# Antibody substitutions at a polar surface of an ester cyclase

A polar protein surface is already well served by water, so a binder has to compensate for the water it displaces. This site on an ester cyclase from Actinomycetes posed that problem: its loops, strands and helices mixed positive, negative and neutral polar side chains with only a few hydrophobic ones.

Target sequence: MSTQELRDFYLRYVELANKREFARMADFAHEEVVMNGTPVKMADMVAEFYKHVEAVPDLHWEIQDLVVEGDTIAARLVDTGTPVKEWNGLAPTGKSVSFTETAFYRVRDGKFKYMSYLMDTDSVRRQLAG

Starting antibody Fv: VH: QVQLQESGPGLVKPSETLSLTCTVSGFSISSGLWHWVRQAPGKGLEWLGVISSSGVTFYNTPFTSRLTISVDTSKNQFSLKLSSVTAADTAVYYCARIEPPRSSHWGQGTLVTVSS VL: EIVLTQSPDFQSVTPKEKVTITCRASQSVNSNLHWYQQKPDQSPKLLIKHASTLASGIPSRFSGSGSGTDFTLTINSLEAEDAATYYCQQQNELPYTFGQGTKLEIK

Predicted structure:
């Protein structure tokens, strides 16, 4: 895929997450992916997305920076939402949170094969503390 | 464009149950938080409660014994029931999608009068 | 429950003047304080989010400031269309609450 095709692919992926269209994840990810160094099934990846949006029903992913080099996508996002259930080990308070997420992806045969991400959970903890 | 519309009876007798439905269009109710707020004539806004599409609710303290908020994702609707109403429950009732830090969207409001 | 107390309850104002409305919280709400505008027979409209950020489509004559317990909404150079009731709202903790409102009228 060209650089522009990979950028458009990533924009559509973020849009899928924001629209909760997780049943279409097969358009973006292989049946098995390596996530943070561990092989996982796409179905387990989708299950984790559902857990996040159940705990944080208004969770929203907003791209801040997007870089493509070869078959690698690197992104910095700001994620926002209001937890209504325990999330990342933290009790809900009614407060909304805003935090940074960074991620690297490698694409093989037009779909994600390797994904590595980090969420600023310390910032979430500080915002929910009190 | 997200649109919310309240519907239900405009007149309810004392001691009966007030029942309203909010129909959402232009957006799926499966994401976000869905609120009910009311405003008595000439008075301020009063937050009643919130529901998620998975059915998690939180109610304002004075209403915990009388208020039920429910969601029907297949119809893209959420609803309010307030039992044992009195004249003090006469108000304009608003449904809303409230998403700080990003946005909020409100219905037009519907007046419900509690009278014999 | 967090009580929000607005001041003044009512103000009659002259067009083009600066208007200041305050909101005091009974305990800290950090920056989780939002302002709504409500014109007669209309639903509330989000004006300021997170104490100081203008909502989309809101004129720059509106501004907000404050954190913790003391917050201010400012209308710089009032327009006739700004005649409305203004509410602060906190979403720092459940249950969410509104201030009692400040009604602005044009002289």
């Amino acid at each position: 895929m060209s650089t522009q095709e990979l950028r458009d692919f990533y924009l559509r992926y973020v849009e899928l997450a924001n629209k909760r269209e997780f049943a279409r994840m097969a358009d973006f990810a292989h049946e098995e992916v390596v996530m943070n160094g561990t092989p996982v099934k796409m179905a387990d990846m989708v299950a984790e997305f559902y857990k996040h949006v159940e705990a944080v029903p208004d969770l929203h992913w907003e791209i801040q920076d997007l870089v493509v080099e070869g078959d690698t996508i690197a992104a910095r996002l700001v994620d926002t939402g209001t937890p209504v259930k325990e999330w990342n080990g933290l009790a809900p308070t009614g407060k909304s949170v805003s935090f940074t997420e960074t991620a690297f992806y490698r694409v093989r045969d037009g779909k994600f094969k390797y994904m590595s991400y980090l969420m600023d959970t310390d910032s979430v903890r500080r915002q929910l503390a009190g | 464009q997200v649109q919310l519309q309240e519907s239900g009876p405009g007149l309810v007798k004392p001691s009966e149950t007030l029942s309203l439905t909010c129909t959402v269009s232009g957006f799926s109710i499966s994401s976000g938080l869905w609120h009910w707020v009311r405003q008595a004539p000439g008075k301020g806004l009063e937050w009643l409660g919130v529901i998620s599409s998975s059915g998690v609710t939180f109610y304002n303290t004075p209403f915990t014994s009388r208020l039920t908020i429910s969601v029907d994702t297949s119809k893209n609707q959420f609803s309010l029931k307030l039992s044992s109403v009195t004249a003090a429950d006469t108000a304009v009732y608003y449904c809303a999608r409230i998403e700080p830090p990003r946005s909020s969207h409100w219905g037009q409001g519907t007046l419900v009068t509690v009278s014999s | 429950e967090i009580v929000l107390t607005q001041s003044p309850d009512f103000q009659s104002v002259t067009p083009k003047e600066k208007v200041t409305i305050t909101c005091r919280a009974s305990q800290s709400v950090n920056s989780n304080l939002h302002w709504y505008q409500q014109k007669p027979d209309q639903s509330p409209k989000l004006l300021i989010k997170h104490a100081s950020t203008l909502a989309s489509g809101i004129p720059s004559r509106f501004s907000g400031s404050g954190s913790g317990t003391d917050f201010t909404l400012t209308i710089n150079s009032l327009e006739a269309e700004d005649a409305a009731t203004y509410y602060c709202q906190q979403q720092n903790e459940l249950p969410y609450t509104f201030g009692q409102g400040t009604k602005l009228e044009i002289k």

The structures and outcomes described here were all predicted by a model, and none was tested in the laboratory. Residues are numbered sequentially along each chain, not by an antibody numbering scheme. Each mutant was built from, and compared with, the best design so far, called the parent.

## Heavy-chain P100->A and P101->R

In terms of predicted binding, heavy-chain P100->A with P101->R was a large improvement over the starting design. Both positions lay in CDR-H3. P101 had rested against target T80, whereas R101 lay along target S96, V97 and S98. It hydrogen-bonded to the backbone and side chain of S96 and to target Q127. Heavy-chain position 100 only grazed target S96, as either proline or alanine.

Arginine offers reach and hydrogen-bond donors that proline lacks, which probably suited this polar patch. Removing the prolines may also have let the loop adjust, so the gain could not be assigned to arginine alone. This mutant became the parent.

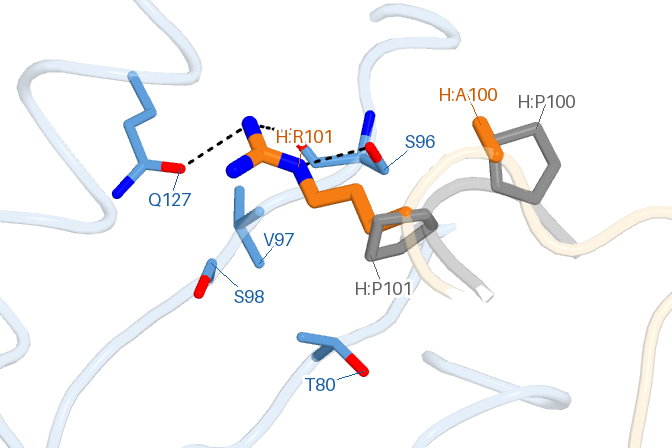
Heavy-chain P101->R and P100->A with target T80, S96, V97, S98 and Q127, showing old side chains in gray, new ones in orange and target residues in blue. These views use one predicted model apiece and draw its polar contacts as dashes; a bond that most other predictions lack is treated as absent in the text.

## Heavy-chain L33->F and F58->Y

In the heavy-chain L33->F and F58->Y mutant, predicted recognition of the target was much poorer. In the parent, L33 of CDR-H1 nestled among target P57, D58, T82 and V84, and F58 of CDR-H2 also leaned on V84. The model could not place the mutant reliably, leaving its contacts unknown. A rigid ring may have fitted badly in the leucine's space, or the added tyrosine hydroxyl may have been unwelcome beside valine. The parent was kept.

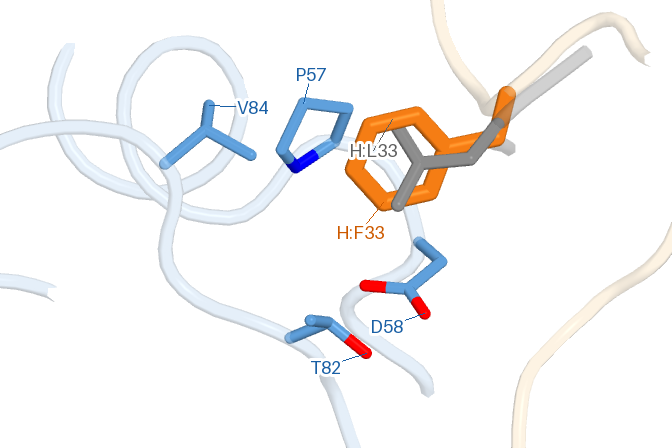
Heavy-chain L33->F with target P57, D58, T82 and V84.

## Heavy-chain L33->F and R101->P

Against the target, the heavy-chain L33->F and R101->P mutant was predicted to perform far worse than the parent. No dependable complex emerged. Proline could not have supplied the arginine's hydrogen bonds to target S96 and Q127, and phenylalanine may again have crowded the patch around target P57. Neither substitution was retained.

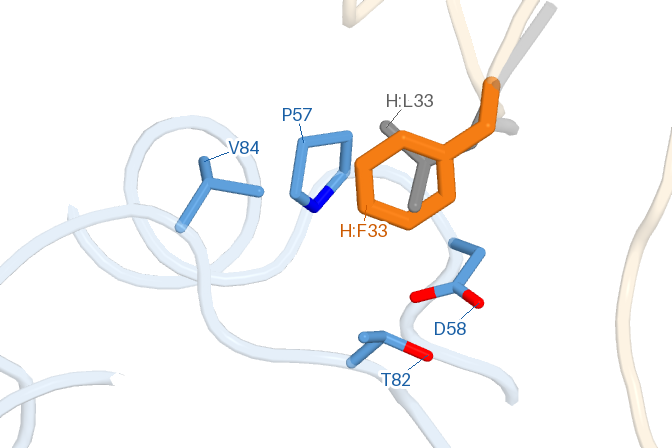
Heavy-chain L33->F beside target P57, D58, T82 and V84.

## Heavy-chain E99->F and R101->V

Heavy-chain E99->F with R101->V greatly weakened predicted affinity. E99 of CDR-H3 had only brushed target D58, and the mutant's binding geometry was uncertain. Removing an acid near another acid might seem helpful, but any benefit was apparently outweighed, perhaps by the phenylalanine's bulk or by valine's inability to replace the arginine's hydrogen bonds. The parent stayed unchanged.

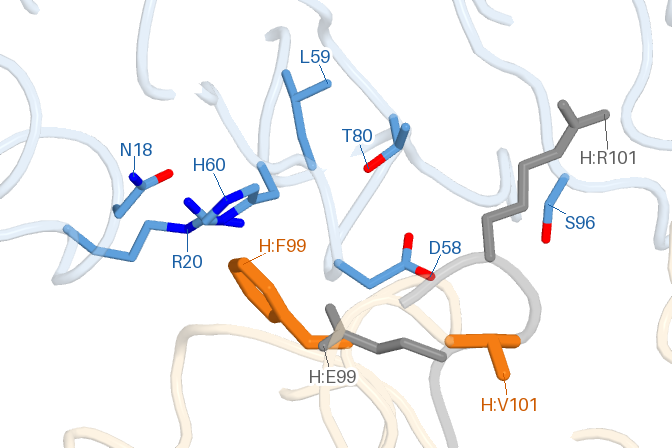
Heavy-chain R101->V and E99->F with target residues including D58, H60, T80 and S96.

## Heavy-chain R101->Q and light-chain N92->Y

Per the model, binding after heavy-chain R101->Q and light-chain N92->Y moved sharply downward. N92 of CDR-L3 had made only glancing contact with target T93, G94 and K95, and the mutant had no trustworthy placement. Glutamine can donate hydrogen bonds, but it is neutral and shorter than arginine, and may not have bridged target S96 and Q127. The larger tyrosine could also have interfered. Both were discarded.

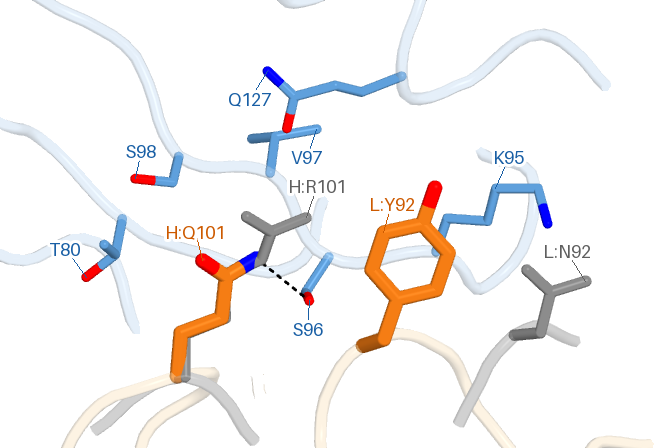
Heavy-chain R101->Q and light-chain N92->Y with target T80, K95, S96, V97, S98 and Q127.

## Heavy-chain R101->P and R102->P

Compared with the parent, heavy-chain R101->P with R102->P gave far weaker predicted binding. R102 of CDR-H3 had lain against target H60 and hydrogen-bonded to it, while R101 engaged target S96 and Q127. The model settled on no clear arrangement for the mutant. Consecutive prolines removed both donor side chains and probably constrained the loop. The parent was retained.

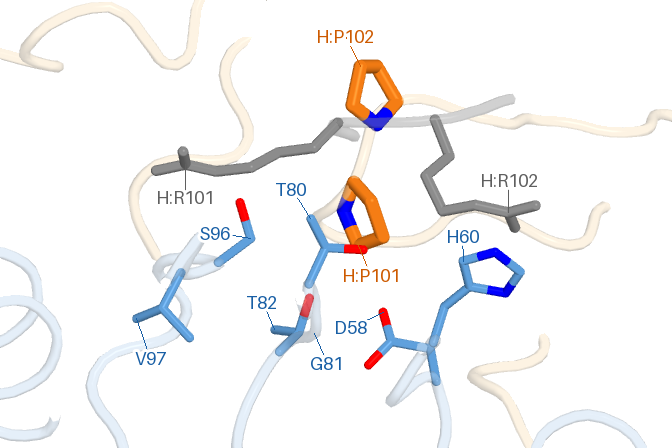
Heavy-chain R101->P and R102->P, overlaid on the parent's pose, with target D58, H60, T80, G81, T82, S96 and V97.

## Heavy-chain S31->M and S54->K

For predicted binding, heavy-chain S31->M with S54->K was a large step backward. In CDR-H1, S31 had touched target R20, and M31 reached target K19 as well. In CDR-H2, S54 had scarcely met target E54, whereas K54 lay against it.

These contacts did not explain the loss: the new side chains touched more of the target, and the lysine even approached an opposite charge. The mutant was set aside.

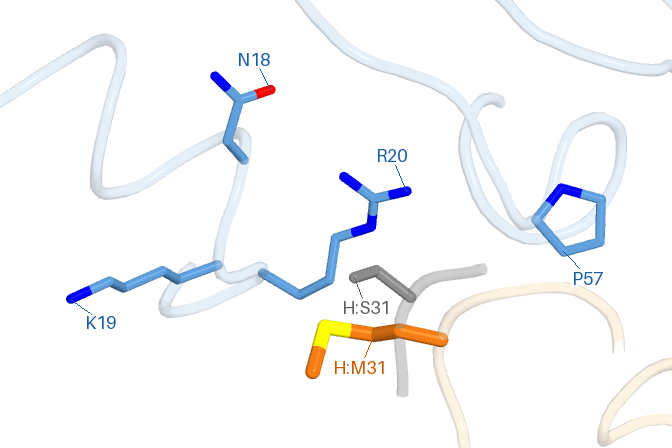
Heavy-chain S31->M with target N18, K19, R20 and P57.

## Heavy-chain R101->P and light-chain Y96->L

With heavy-chain R101->P and light-chain Y96->L, modelled recognition was far poorer. Y96 of CDR-L3 had covered target G94 and hydrogen-bonded to its backbone. Glycine leaves its backbone accessible, which plausibly suited a flat ring tipped with a hydroxyl. The mutant's contacts could not be established, but neither new side chain could form hydrogen bonds. Neither was carried forward.

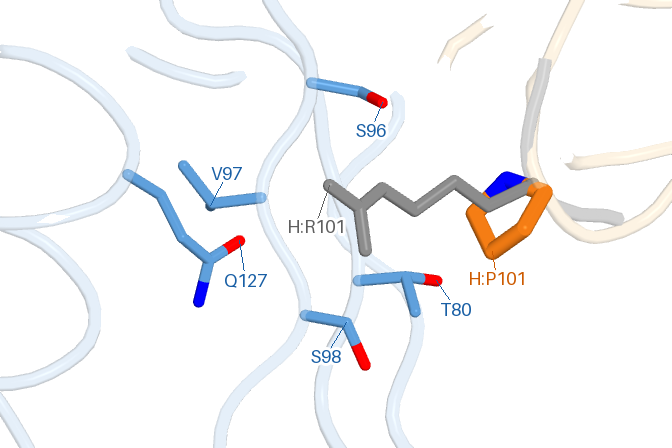
Heavy-chain R101->P, overlaid on the parent's pose, with target T80, S96, V97, S98 and Q127.

## Heavy-chain L33->G and R102->N

The heavy-chain L33->G and R102->N mutant was expected to perform much worse than the parent. Its position on the target was unresolved. Glycine presumably left a gap where leucine had met target P57, D58, T82 and V84, while asparagine may have been too short to reach target H60. The parent stood.

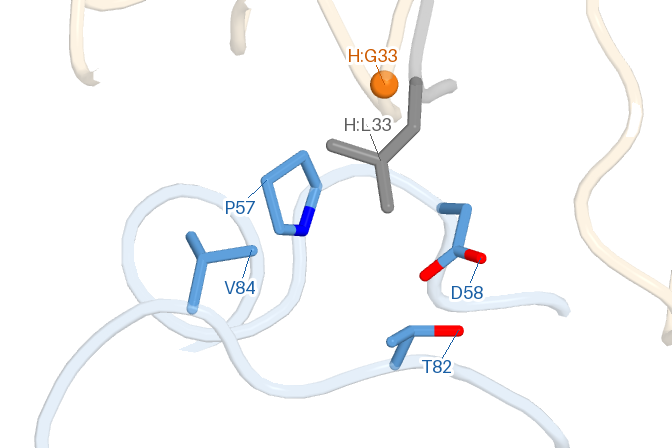
Heavy-chain L33->G, overlaid on the parent's pose, with target P57, D58, T82 and V84.

## Heavy-chain L33->F and light-chain N92->R

Heavy-chain L33->F with light-chain N92->R severely reduced computed affinity. There was no reliable structure to inspect, although arginine could have brought a positive charge near target K95. Heavy-chain L33->F had now fared badly with three different partners, suggesting a poor fit around target P57 and V84 without isolating it as the cause. This pair was dropped.

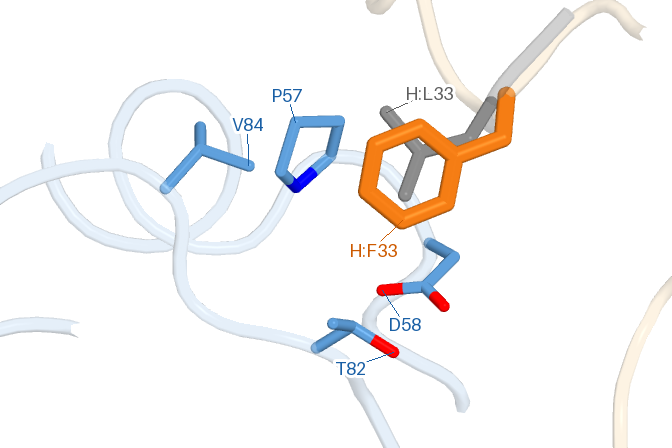
Heavy-chain L33->F alongside target P57, D58, T82 and V84.

## Heavy-chain S31->R and R102->K

After heavy-chain S31->R and R102->K, modelled binding fell far below the parent's. The mutant could not be positioned with confidence. Arginine at heavy-chain position 31 might have been repelled by target R20, which the serine had touched. Lysine kept the charge of R102 but lacked the flat guanidinium group that may have suited target H60. The parent was kept.

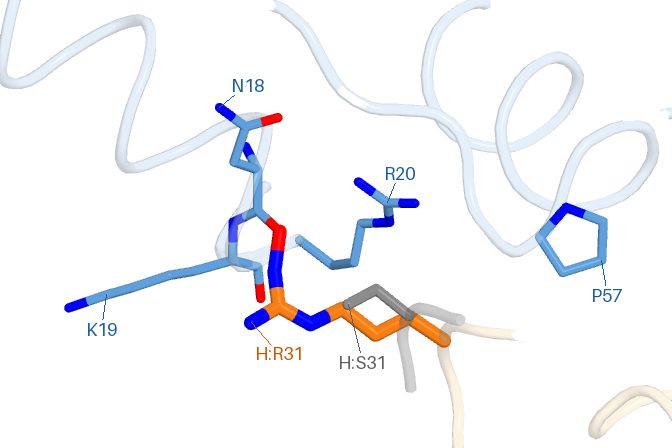
Heavy-chain S31->R with target N18, K19, R20 and P57.

## Light-chain Q91->S and L94->F

Relative to the parent, light-chain Q91->S with L94->F gave much stronger predicted binding. Both lay in CDR-L3. The parent's L94 had contacted only target G94. F94 lay across target T93 and G94 and formed a backbone-to-backbone hydrogen bond with T93, a bond present in the starting design but absent from the parent. Q91 had skimmed target G94, K95 and S96, and S91 skimmed just the first two.

The broad ring may have seated the two backbones together, and the smaller serine may have made room; their contributions were not separated. This mutant became the parent.

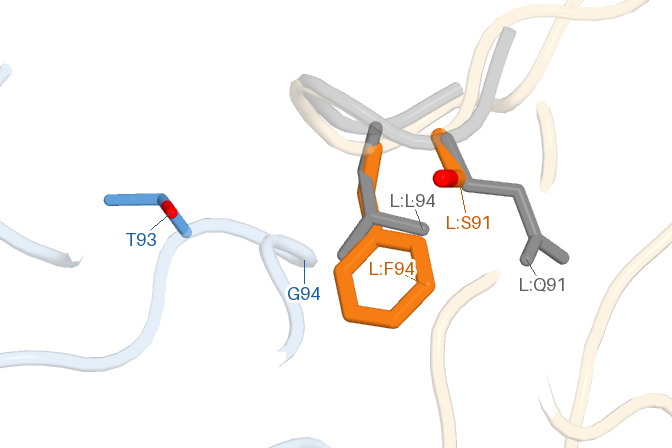
Light-chain L94->F and Q91->S with target T93 and G94.

## Heavy-chain R101->V and light-chain Y96->L

Heavy-chain R101->V with light-chain Y96->L was a major setback in predicted binding from the new parent. V101 touched only target T80, losing the arginine's contacts along target S96 to S98 and its hydrogen bonds to S96 and Q127. Light-chain L96 made no lasting contact where tyrosine had held target G94.

Elsewhere, light-chain S91 and N92 gained backbone hydrogen bonds with target S96, and light-chain E93 met target K95. Heavy-chain E99 no longer sat close to the like charge of target D58. However, heavy-chain L33 lost target V84, and light-chain N30 lost its hydrogen bond to the backbone of target G130. The gains apparently could not offset the losses, and the parent was retained.

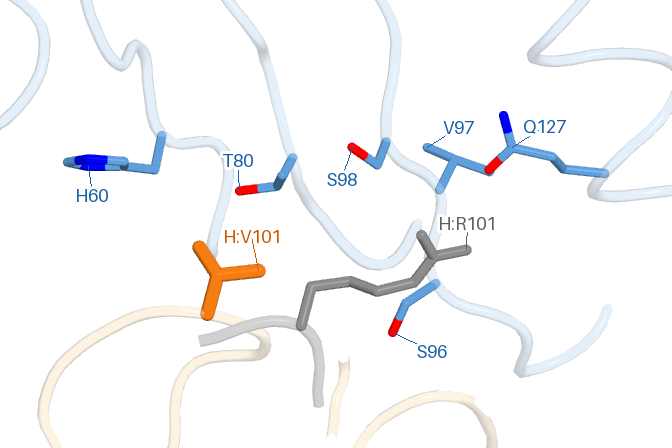
Heavy-chain R101->V with target H60, T80, S96, V97, S98 and Q127.

## Heavy-chain R101->P and R102->P, revisited

The heavy-chain R101->P and R102->P mutant, rebuilt on the current parent, was predicted to perform far worse than that parent. This time its contacts could be examined. P101 only grazed target T80, P102 had no persistent contact in place of the arginine's bond to target H60, and heavy-chain E99 no longer rested against target D58. The light-chain substitutions apparently could not compensate for a largely disengaged CDR-H3. The prolines were not kept.

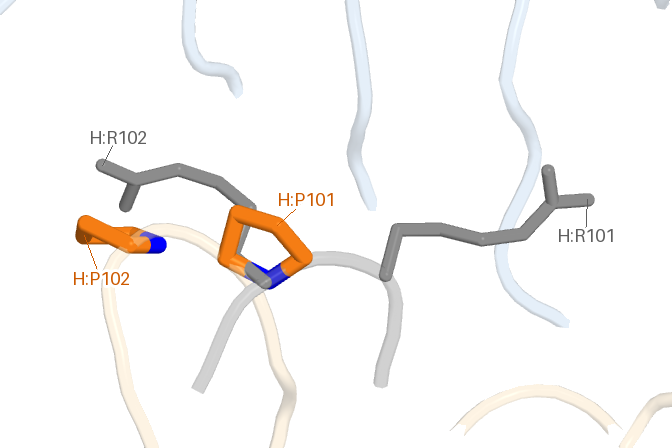
Heavy-chain R101->P and R102->P, with the parent overlaid on the mutant's pose and no target residues drawn.

## The resulting design and what the site favored

The best design carried heavy-chain P100->A and P101->R with light-chain Q91->S and L94->F. It was predicted to bind far better than the starting antibody, and its interface was modelled with confidence.

Final sequence: VH: QVQLQESGPGLVKPSETLSLTCTVSGFSISSGLWHWVRQAPGKGLEWLGVISSSGVTFYNTPFTSRLTISVDTSKNQFSLKLSSVTAADTAVYYCARIEARRSSHWGQGTLVTVSS VL: EIVLTQSPDFQSVTPKEKVTITCRASQSVNSNLHWYQQKPDQSPKLLIKHASTLASGIPSRFSGSGSGTDFTLTINSLEAEDAATYYCQQSNEFPYTFGQGTKLEIK

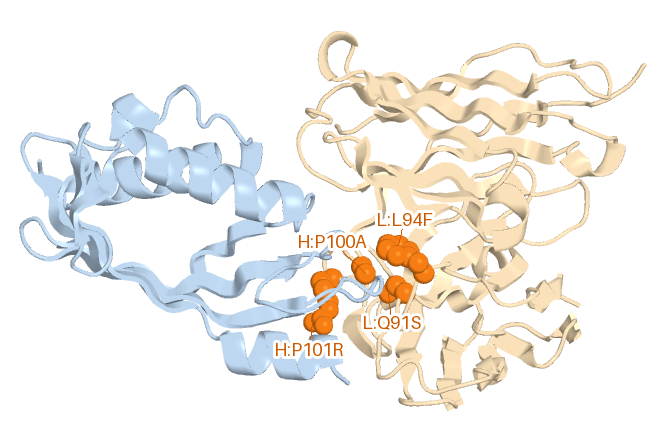
The whole final complex, with the target in pale blue, the antibody in pale orange and side chains that differ from the start as orange spheres.

Substitutions always came in pairs, so preferences at single positions remained inferences. In CDR-H3, the predictions favored long hydrogen-bond donors: heavy-chain R101, preceded by alanine, for target S96 and Q127, and heavy-chain R102 for target H60. They favored a medium-sized aliphatic side chain, heavy-chain L33, against target P57, D58, T82 and V84. Over target T93 and G94, they favored the aromatic light-chain F94 and Y96, which combined close packing with hydrogen bonds to the target backbone, alongside a small light-chain S91.

The predictions argued against pairs that put proline, valine or glutamine at heavy-chain 101; proline, asparagine or lysine at heavy-chain 102; phenylalanine or glycine at heavy-chain 33; or leucine at light-chain 96. Pairs that enlarged heavy-chain S31 or light-chain N92 were also disfavored.